# Nanobody variants against a metal-binding protein from the Terrabacteria group

The starting design was a 120-residue nanobody (VHH) that met its target, a metal-binding protein from the Terrabacteria group, mostly through CDR3. All structures and changes in binding described here came from computation, not experiment.

Target sequence: MDKLYKLIDDKGNEYLSKDKGKYGGYNGKEKIYGRLDCKSANSWIEKGYYVDKRVFFASEYDAVMAGFRPCGYCMREKYLLWKSDPIKFKESIINQNKDMEM

Starting nanobody: QVKLQQSGGGLVQPGGSLRLSCAASESIDILKDWGWYRQAPGNQRELVATIDVLGRTNYADSVKGRFTISRDNAKNTVYLQMNNLEPGDTAVYYCNLRDDFGFPPAQDYWGQGTQVTVSS

Folding the sequences together gives this model.
């Protein structure tokens, strides 16, 4: 009885996987991603929130391309960059991904 | 648990000034968005001013140029300086701290309210 996780690709498309991925998210009116061990997200999950809104990502690039912003608790520096200049934030993630592919 | 304690307010003549203060009980994780709201009898609560985590401010049109929101992070306190007060500014003023840093739901904390009365 294997659990399947709902993941989001870099185009915003949902797919199912046995692999949880590297990042977690909330896919509601607001779209937020964070580390899998994020205390903010895990606290709300423990209280019974996110029954239908919890999603996952194979990479940070996928989350950002799909329109998710970083969590201000577990990814504070990235959150502040996103809040001040969302375009520059997105460009920084794209550049980070290109460096890893070289 | 964050508690917000307001001070200031009172009775003032038109053209006068008042400064409202609102202090949070805890310092960590209060560098969020702050706001001032007001509610006159028979009206809905309305936004007066906000200051975000980056220090950017926003004001209702009715108070622009007369009111100034500011904060002192070391004292965990937000202020509203109210100048050139008019009878239409008479209301109960509420401070707000909004925590939307993390995952939803956002958490709102409210002060107890402070009466401001501008006599005509």
């Amino acid at each position: 009885m294997d659990k399947l996780y709902k993941l989001i690709d870099d185009k915003g498309n949902e797919y199912l996987s046995k692999d949880k991925g590297k990042y977690g998210g909330y896919n509601g009116k607001e779209k937020i991603y964070g580390r899998l061990d994020c205390k903010s997200a895990n606290s709300w999950i423990e209280k019974g929130y996110y029954v239908d809104k919890r999603v996952f990502f194979a990479s940070e690039y996928d989350a950002v391309m799909a329109g998710f912003r970083p969590c201000g608790y577990c990814m504070r520096e990235k959150y502040l960059l996103w809040k001040s200049d969302p375009i520059k934030f997105k460009e920084s993630i794209i550049n980070q991904n290109k460096d890893m592919e070289m | 648990q964050v508690k917000l304690q307001q001070s200031g307010g009172g009775l003032v003549q038109p053209g006068g000034s008042l400064r409202l203060s609102c202090a949070a009980s805890e310092s960590i994780d209060i560098l969020k968005d702050w706001g001032w709201y007001r509610q006159a009898p028979g009206n809905q609560r309305e936004l007066v001013a906000t200051i975000d985590v980056l220090g950017r401010t926003n004001y209702a049109d009715s108070v622009k140029g007369r009111f100034t929101i500011s904060r002192d992070n070391a004292k965990n306190t937000v202020y509203l300086q109210m100048n050139n007060l008019e009878p239409g500014d008479t209301a109960v003023y509420y401070c707000n701290l909004r925590d939307d840093f993390g995952f939803p739901p956002a958490q709102d904390y409210w002060g107890q309210g402070t009466q401001v009365t501008v006599s005509s």

Residues are numbered sequentially along each chain, not by an antibody scheme. In CDR3, Phe103 sat among target residues Gly25, Tyr26, Ile32, Tyr33, Gly34, Cys38, Ala41, Tyr50 and Cys71, with a backbone hydrogen bond to target Trp44. Pro104, Pro105 and Gln107 lay against the rim of this pocket, while Asp99 to Phe101 followed the target loop from Arg69 to Tyr73. Asp33 in CDR1 formed a salt bridge with target Lys83, and CDR2 residues 52 to 54 rested on the helix carrying that lysine.

## 1. D29G/V53I/F103Y

D29G/V53I/F103Y ranked lower than the starting design. Tyr103 stayed in the pocket and hydrogen-bonded to the backbone of target Gly34, but lost Phe103's contacts with target Tyr33 and Trp44. In CDR2, Ile53 kept target Lys83 and lost Leu80, while Gly29 in CDR1 gave up a faint contact with target Tyr73. Any of these could have contributed.

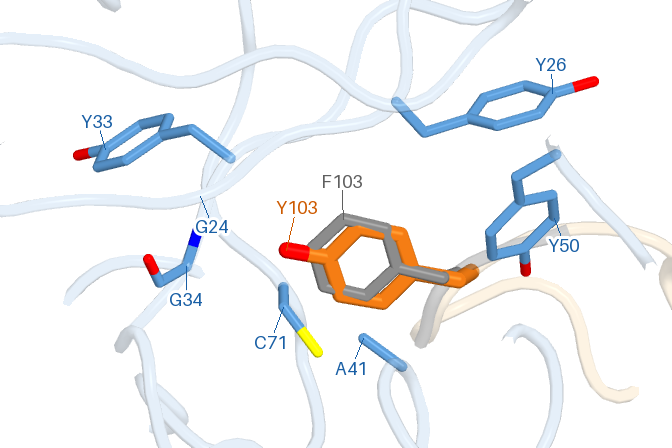
F103Y near target Tyr26, Gly34 and Tyr50, with the old side chain gray, the new one orange and target residues blue. These views use one predicted model apiece and draw its polar contacts as dashes; the text counts only contacts that most of the models share.

## 2. D29N/D52T/F103D/P104V

Computed binding fell sharply with D29N/D52T/F103D/P104V, and the complex could not be modelled reliably. Asp52 had rested against target Lys83, and Pro104 against target Tyr26 and Ile32. Replacing Phe103 with a small, charged side chain was a plausible cause, since burying a carboxylate in a largely nonpolar pocket is costly.

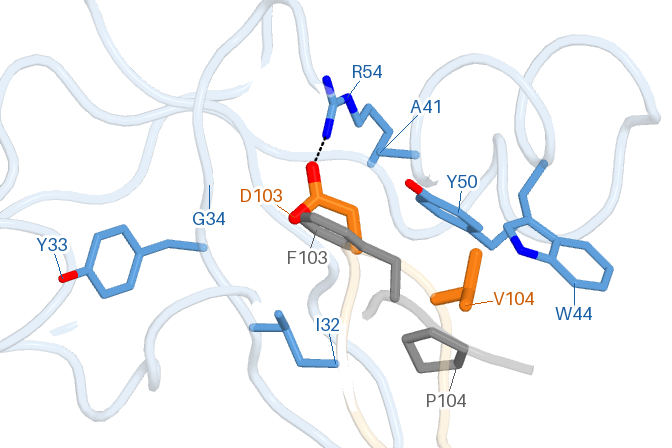
F103D and P104V with target Ile32, Ala41, Trp44 and Tyr50.

## 3. R56K/F101L/G102R

The calculation strongly disfavored R56K/F101L/G102R and gave no dependable placement. Arg56 had only grazed target Lys83 and Ser84, and Phe101 had leaned on target Tyr73 and Tyr79. Gly102 lay close to target Ile32, Ser40, Arg69 and Cys71, where a long, positive side chain may have had no room.

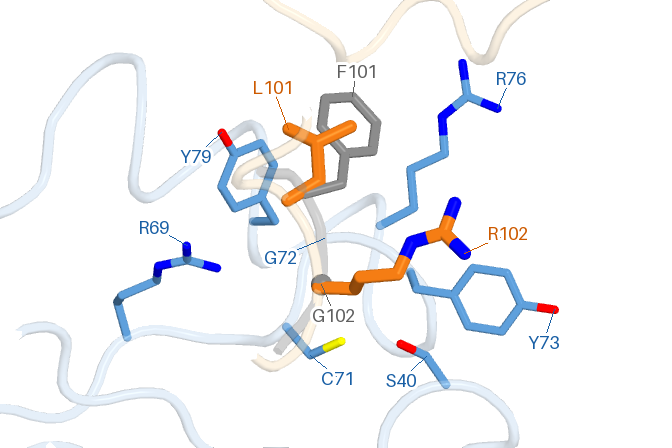
F101L and G102R with target Ser40, Arg69, Tyr73 and Tyr79.

## 4. D29G/F103Y

D29G/F103Y ranked level with the starting design, which remained the running best. Tyr103 again bonded to the backbone of target Gly34, this time losing target Tyr33, Cys38 and Trp44. The binder's Leu31 reached target Tyr73, and its Gly102 backbone bonded to target Arg69. This mutant differed from the first only in keeping Val53, which pointed to V53I as the earlier liability.

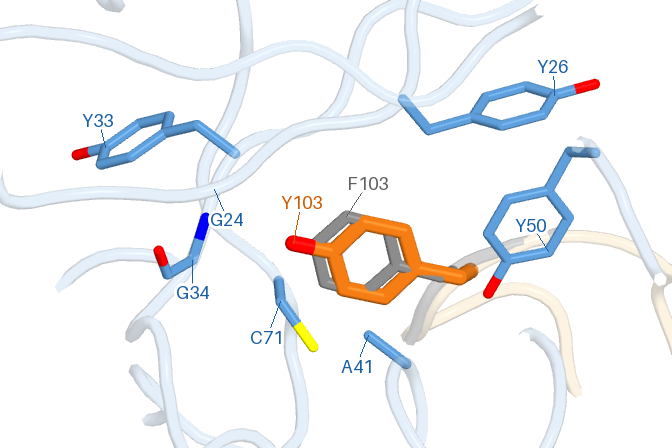
F103Y with target Tyr26, Tyr33, Gly34 and Tyr50.

## 5. F103Y/P104L

Predicted affinity was far lower for F103Y/P104L, whose position on the target was uncertain. Tyr103 had been accommodated in mutant 4, so suspicion fell on Leu104. Pro104 had touched target Tyr26 and Ile32 and made a backbone hydrogen bond to target Tyr50. Its rigid ring may also have shaped the loop so that residue 103 pointed into the pocket.

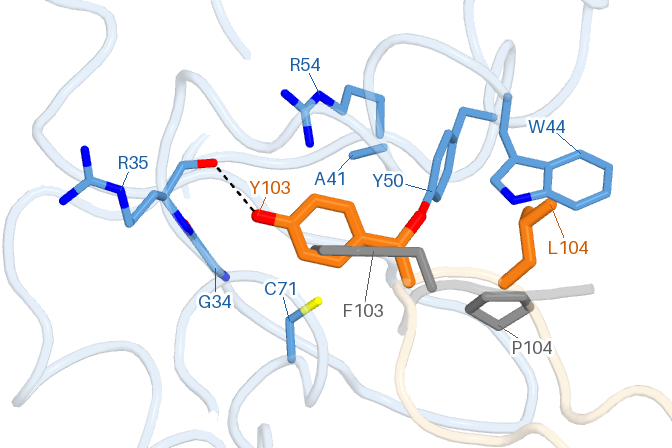
F103Y and P104L with target Gly34, Trp44, Tyr50 and Cys71.

## 6. L31G/R56L/F101L/F103Y

With L31G/R56L/F101L/F103Y, computed binding went down. Leu101 preserved the backbone hydrogen bonds to target Arg69 and Gly72 and still met target Tyr73 and Tyr79, while Tyr103 sat as in mutant 4. Gly31 lost a light touch on target Arg76, and Leu56 lost those on target Lys83 and Ser84. These small losses did not clearly explain the drop.

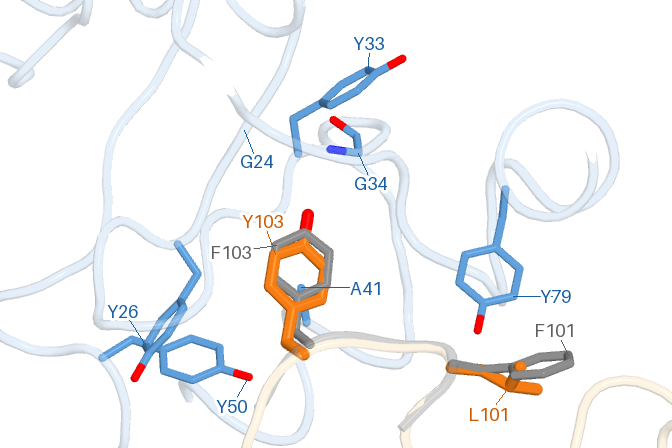
F103Y and F101L with target Tyr26, Gly34, Tyr50 and Tyr79.

## 7. L54I/F101Y

L54I/F101Y ranked higher and became the running best. Tyr101 kept the backbone bonds and ring contacts of Phe101 and also settled against target Gly72, while the neighboring Gly102 gained a backbone hydrogen bond to target Arg69. Ile54 retained target Ser84 but not Lys83. A closer fit along the target loop may have helped, although neither change was tested alone.

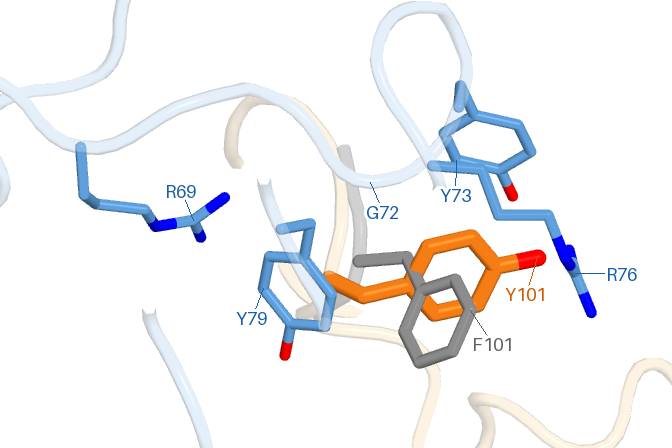
F101Y with target Arg69, Gly72, Tyr73 and Tyr79.

## 8. I54T/G102A

I54T/G102A ranked far below the running best, with no trustworthy model of the complex. Ile54 had touched target Ser84, and the Gly102 backbone had bonded to target Arg69. Together with mutant 3, this suggested that position 102 needed glycine's small size or backbone freedom, though a cost from the polar Thr54 could not be excluded.

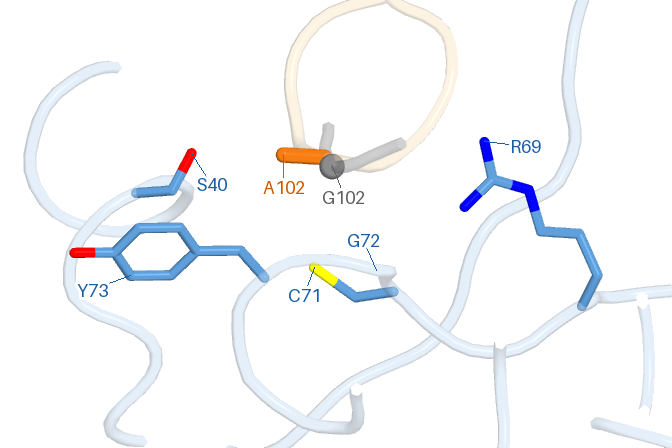
G102A with target Ser40, Arg69, Cys71 and Gly72.

## 9. D99W/Y101R/F103Y/P105L

D99W/Y101R/F103Y/P105L was heavily disfavored by the calculation, and its binding mode was unresolved. The changes removed the Asp99 carboxylate that bonded to target Tyr73 and the Pro105 ring that lay on target Trp44 and Tyr49. They also put a positive charge at 101, near target Arg69. Each was a possible cause.

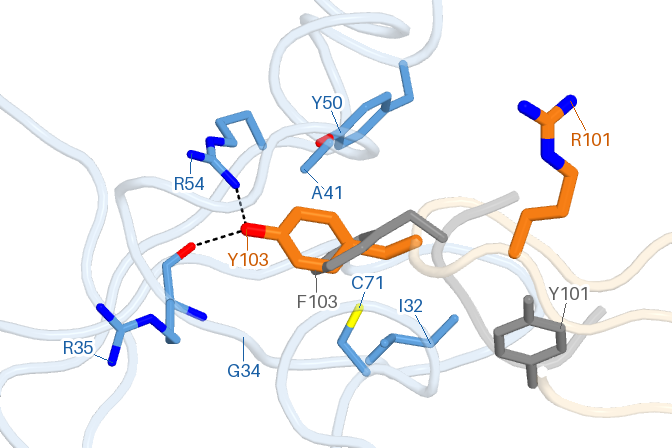
F103Y and Y101R with target Ile32, Gly34, Tyr50 and Cys71.

## 10. D29Q/D52S/F103V

Computed binding dropped steeply for D29Q/D52S/F103V, and no reliable arrangement emerged. In the running best, Asp29 and Asp52 formed salt bridges with target Arg76 and Lys83, respectively, which neutral side chains could not replace. Valine, though hydrophobic, was probably too short to fill the pocket occupied by Phe103.

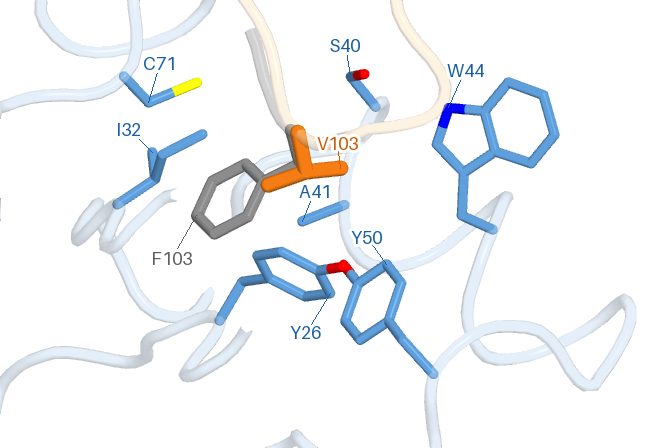
F103V with target Tyr26, Ile32, Ala41 and Tyr50.

## 11. V53G/I54L/A106P

Predicted affinity was lower with V53G/I54L/A106P. Leu54 regained target Lys83, but Gly53 lost the contacts that valine had made with target Leu80 and Lys83. Residue 106 in CDR3 had no lasting contact before or after. The missing valine side chain was the most visible loss, although proline could also have strained the loop.

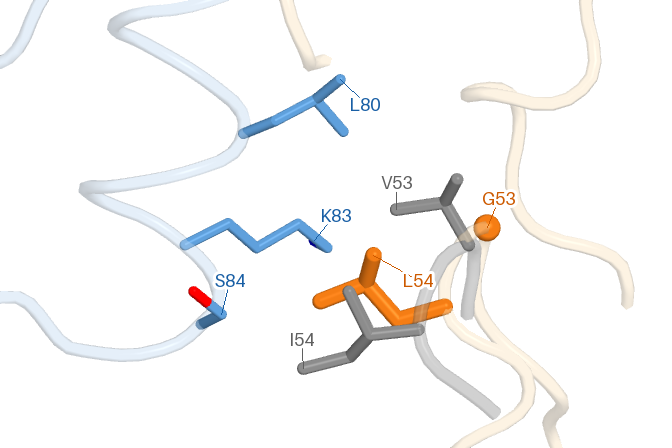
I54L and V53G with target Leu80, Lys83 and Ser84.

## 12. D99P/F103H/P105W

D99P/F103H/P105W ranked much lower. The smaller, more polar His103 hydrogen-bonded to target Tyr50 and touched Ile32, Ala41 and Trp44, but lost much of the pocket, including Gly34 and Cys71. Pro99 let go of target Tyr73, and the backbone bonds from Asp100 to target Arg69 and from Tyr101 to target Gly72 disappeared. Trp105 spread onto target Tyr26 and Tyr50, apparently without compensating.

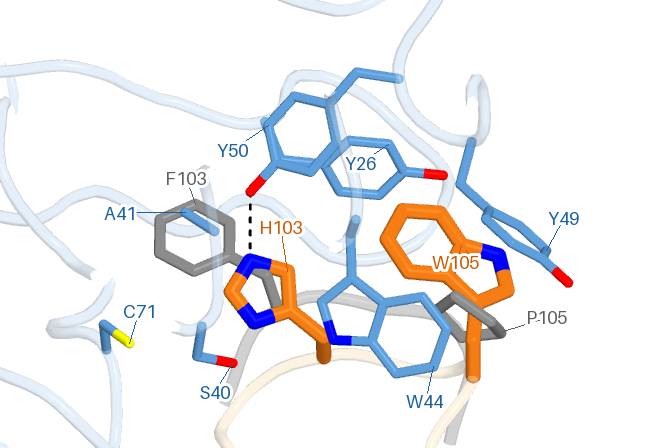
F103H and P105W with target Tyr26, Trp44, Tyr49 and Tyr50.

## 13. D33N/P104V

The calculation placed D33N/P104V far below the running best and could not settle on a docked structure. Asp33 had only brushed target Lys83 in the running best, whereas Pro104 had lain on target Tyr26 and Ile32. As in mutants 2 and 5, losing this proline was a likely factor, though it was never the sole change.

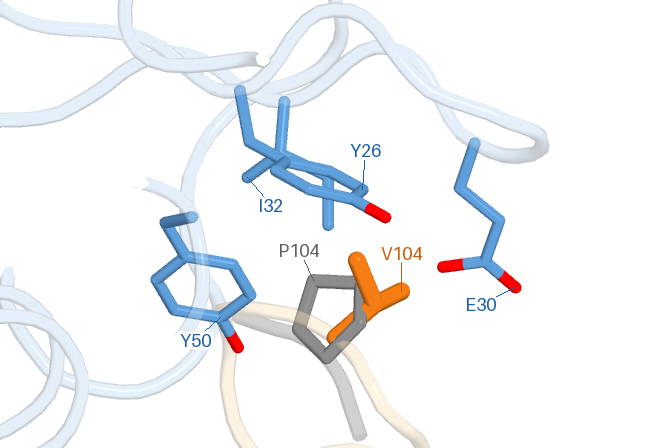
P104V with target Tyr26, Glu30, Ile32 and Tyr50.

## 14. D99Y/D100N/Y101W

D99Y/D100N/Y101W brought a large fall in computed binding. Tyr99 lost the hydrogen bond to target Tyr73, and Asn100 lost the backbone bond to target Arg69. Trp101 kept its own backbone bonds and its contact with target Tyr79, but it too came away from Tyr73. Larger rings at 99 and 101 seemed to loosen this stretch of the interface.

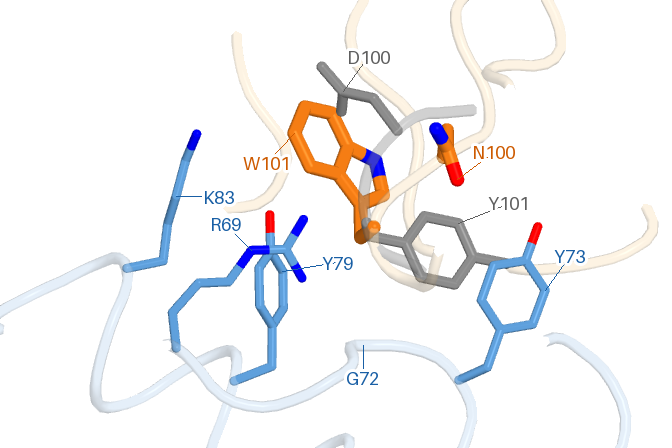
Y101W and D100N with target Arg69, Gly72, Tyr73 and Tyr79.

## 15. I30Y/G55L/Y101A/F103Y

I30Y/G55L/Y101A/F103Y was favored by the calculation and became the running best. Ala101 kept the backbone bonds to target Arg69 and Gly72 and still touched target Tyr73 and Tyr79, so a ring appeared unnecessary there. Tyr103 bonded to the backbone of target Gly34, and the binder's Leu31 gained target Tyr73. However, Tyr30 only grazed target Arg76, Leu55 made no lasting contact, Pro105 left target Tyr49 and Gln107 left target Trp44. The contacts gave no clear reason for the gain.

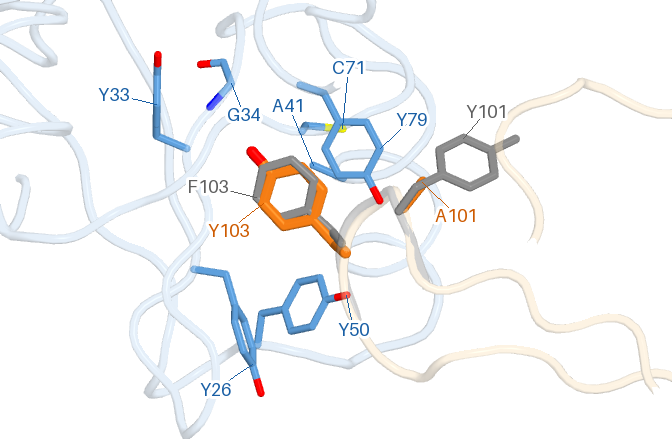
F103Y and Y101A with target Tyr26, Gly34, Tyr50 and Tyr79.

## 16. D29G/K32G/Y103F

Computed binding went up with D29G/K32G/Y103F, and these changes were kept. Phe103 traded the hydrogen bond to target Gly34 for nonpolar contact with Tyr33 and Gly34, and Pro105 returned to target Tyr49. Gly29 gave up the salt bridge with target Arg76, Gly32 stayed lightly against target Tyr73, and Gly102 lost its bond to target Arg69. The binder's Tyr30 now rested on target Tyr73, perhaps because the glycines let CDR1 rearrange, but no single change could be credited.

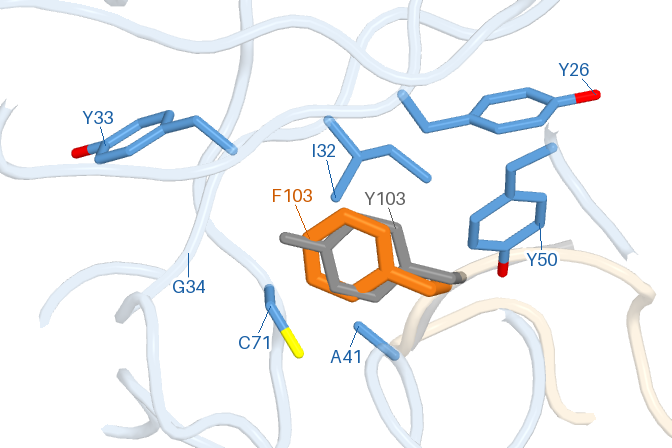
Y103F with target Tyr26, Tyr33, Gly34 and Tyr50.

## The final design

Mutant 16 was the best overall and ranked far higher than the start, with a confidently predicted interface. Its net changes were D29G/I30Y/K32G/L54I/G55L/F101A.

Final nanobody: QVKLQQSGGGLVQPGGSLRLSCAASESIGYLGDWGWYRQAPGNQRELVATIDVILRTNYADSVKGRFTISRDNAKNTVYLQMNNLEPGDTAVYYCNLRDDAGFPPAQDYWGQGTQVTVSS

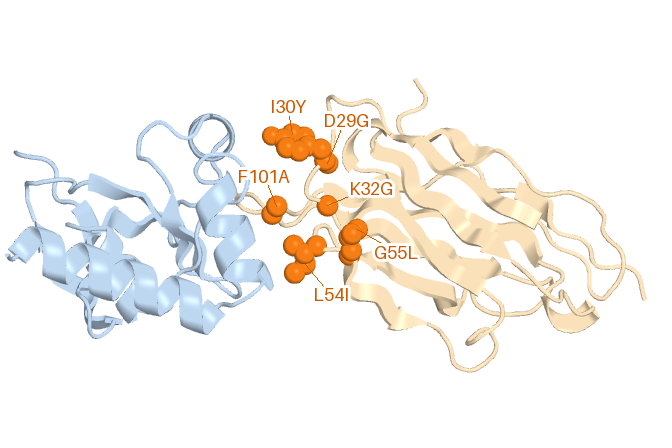
The final complex, with the target pale blue, the binder pale orange and side chains that differ from the start as orange spheres.

## What the target wants from a binder

The predictions favored a six-membered aromatic ring at binder position 103, in the pocket lined by target Tyr26, Ile32, Ala41, Tyr50 and Cys71. Phe and Tyr both fitted, whereas mutants with Asp, Val or His ranked far lower. So did every mutant that replaced Gly102, Pro104 or Pro105, which argued for keeping this loop shape, although those changes always came with others.

Along the target loop from Arg69 to Tyr73, the favored designs kept Asp99 bonded to target Tyr73 and made backbone hydrogen bonds through Asp100 and residue 101. Phe, Tyr and Ala all served at 101, while Arg and Trp appeared only in strongly disfavored mutants.

At the edges, the calculation favored a design with Tyr30 and Leu31 on target Tyr73, Asp33 and Asp52 beside target Lys83, and Val53, Ile54 and Arg56 against the helix bearing Lys83 and Ser84. Valine appeared to suit position 53 better than Ile or Gly, while the salt bridge from Asp29 was dispensable in the final design.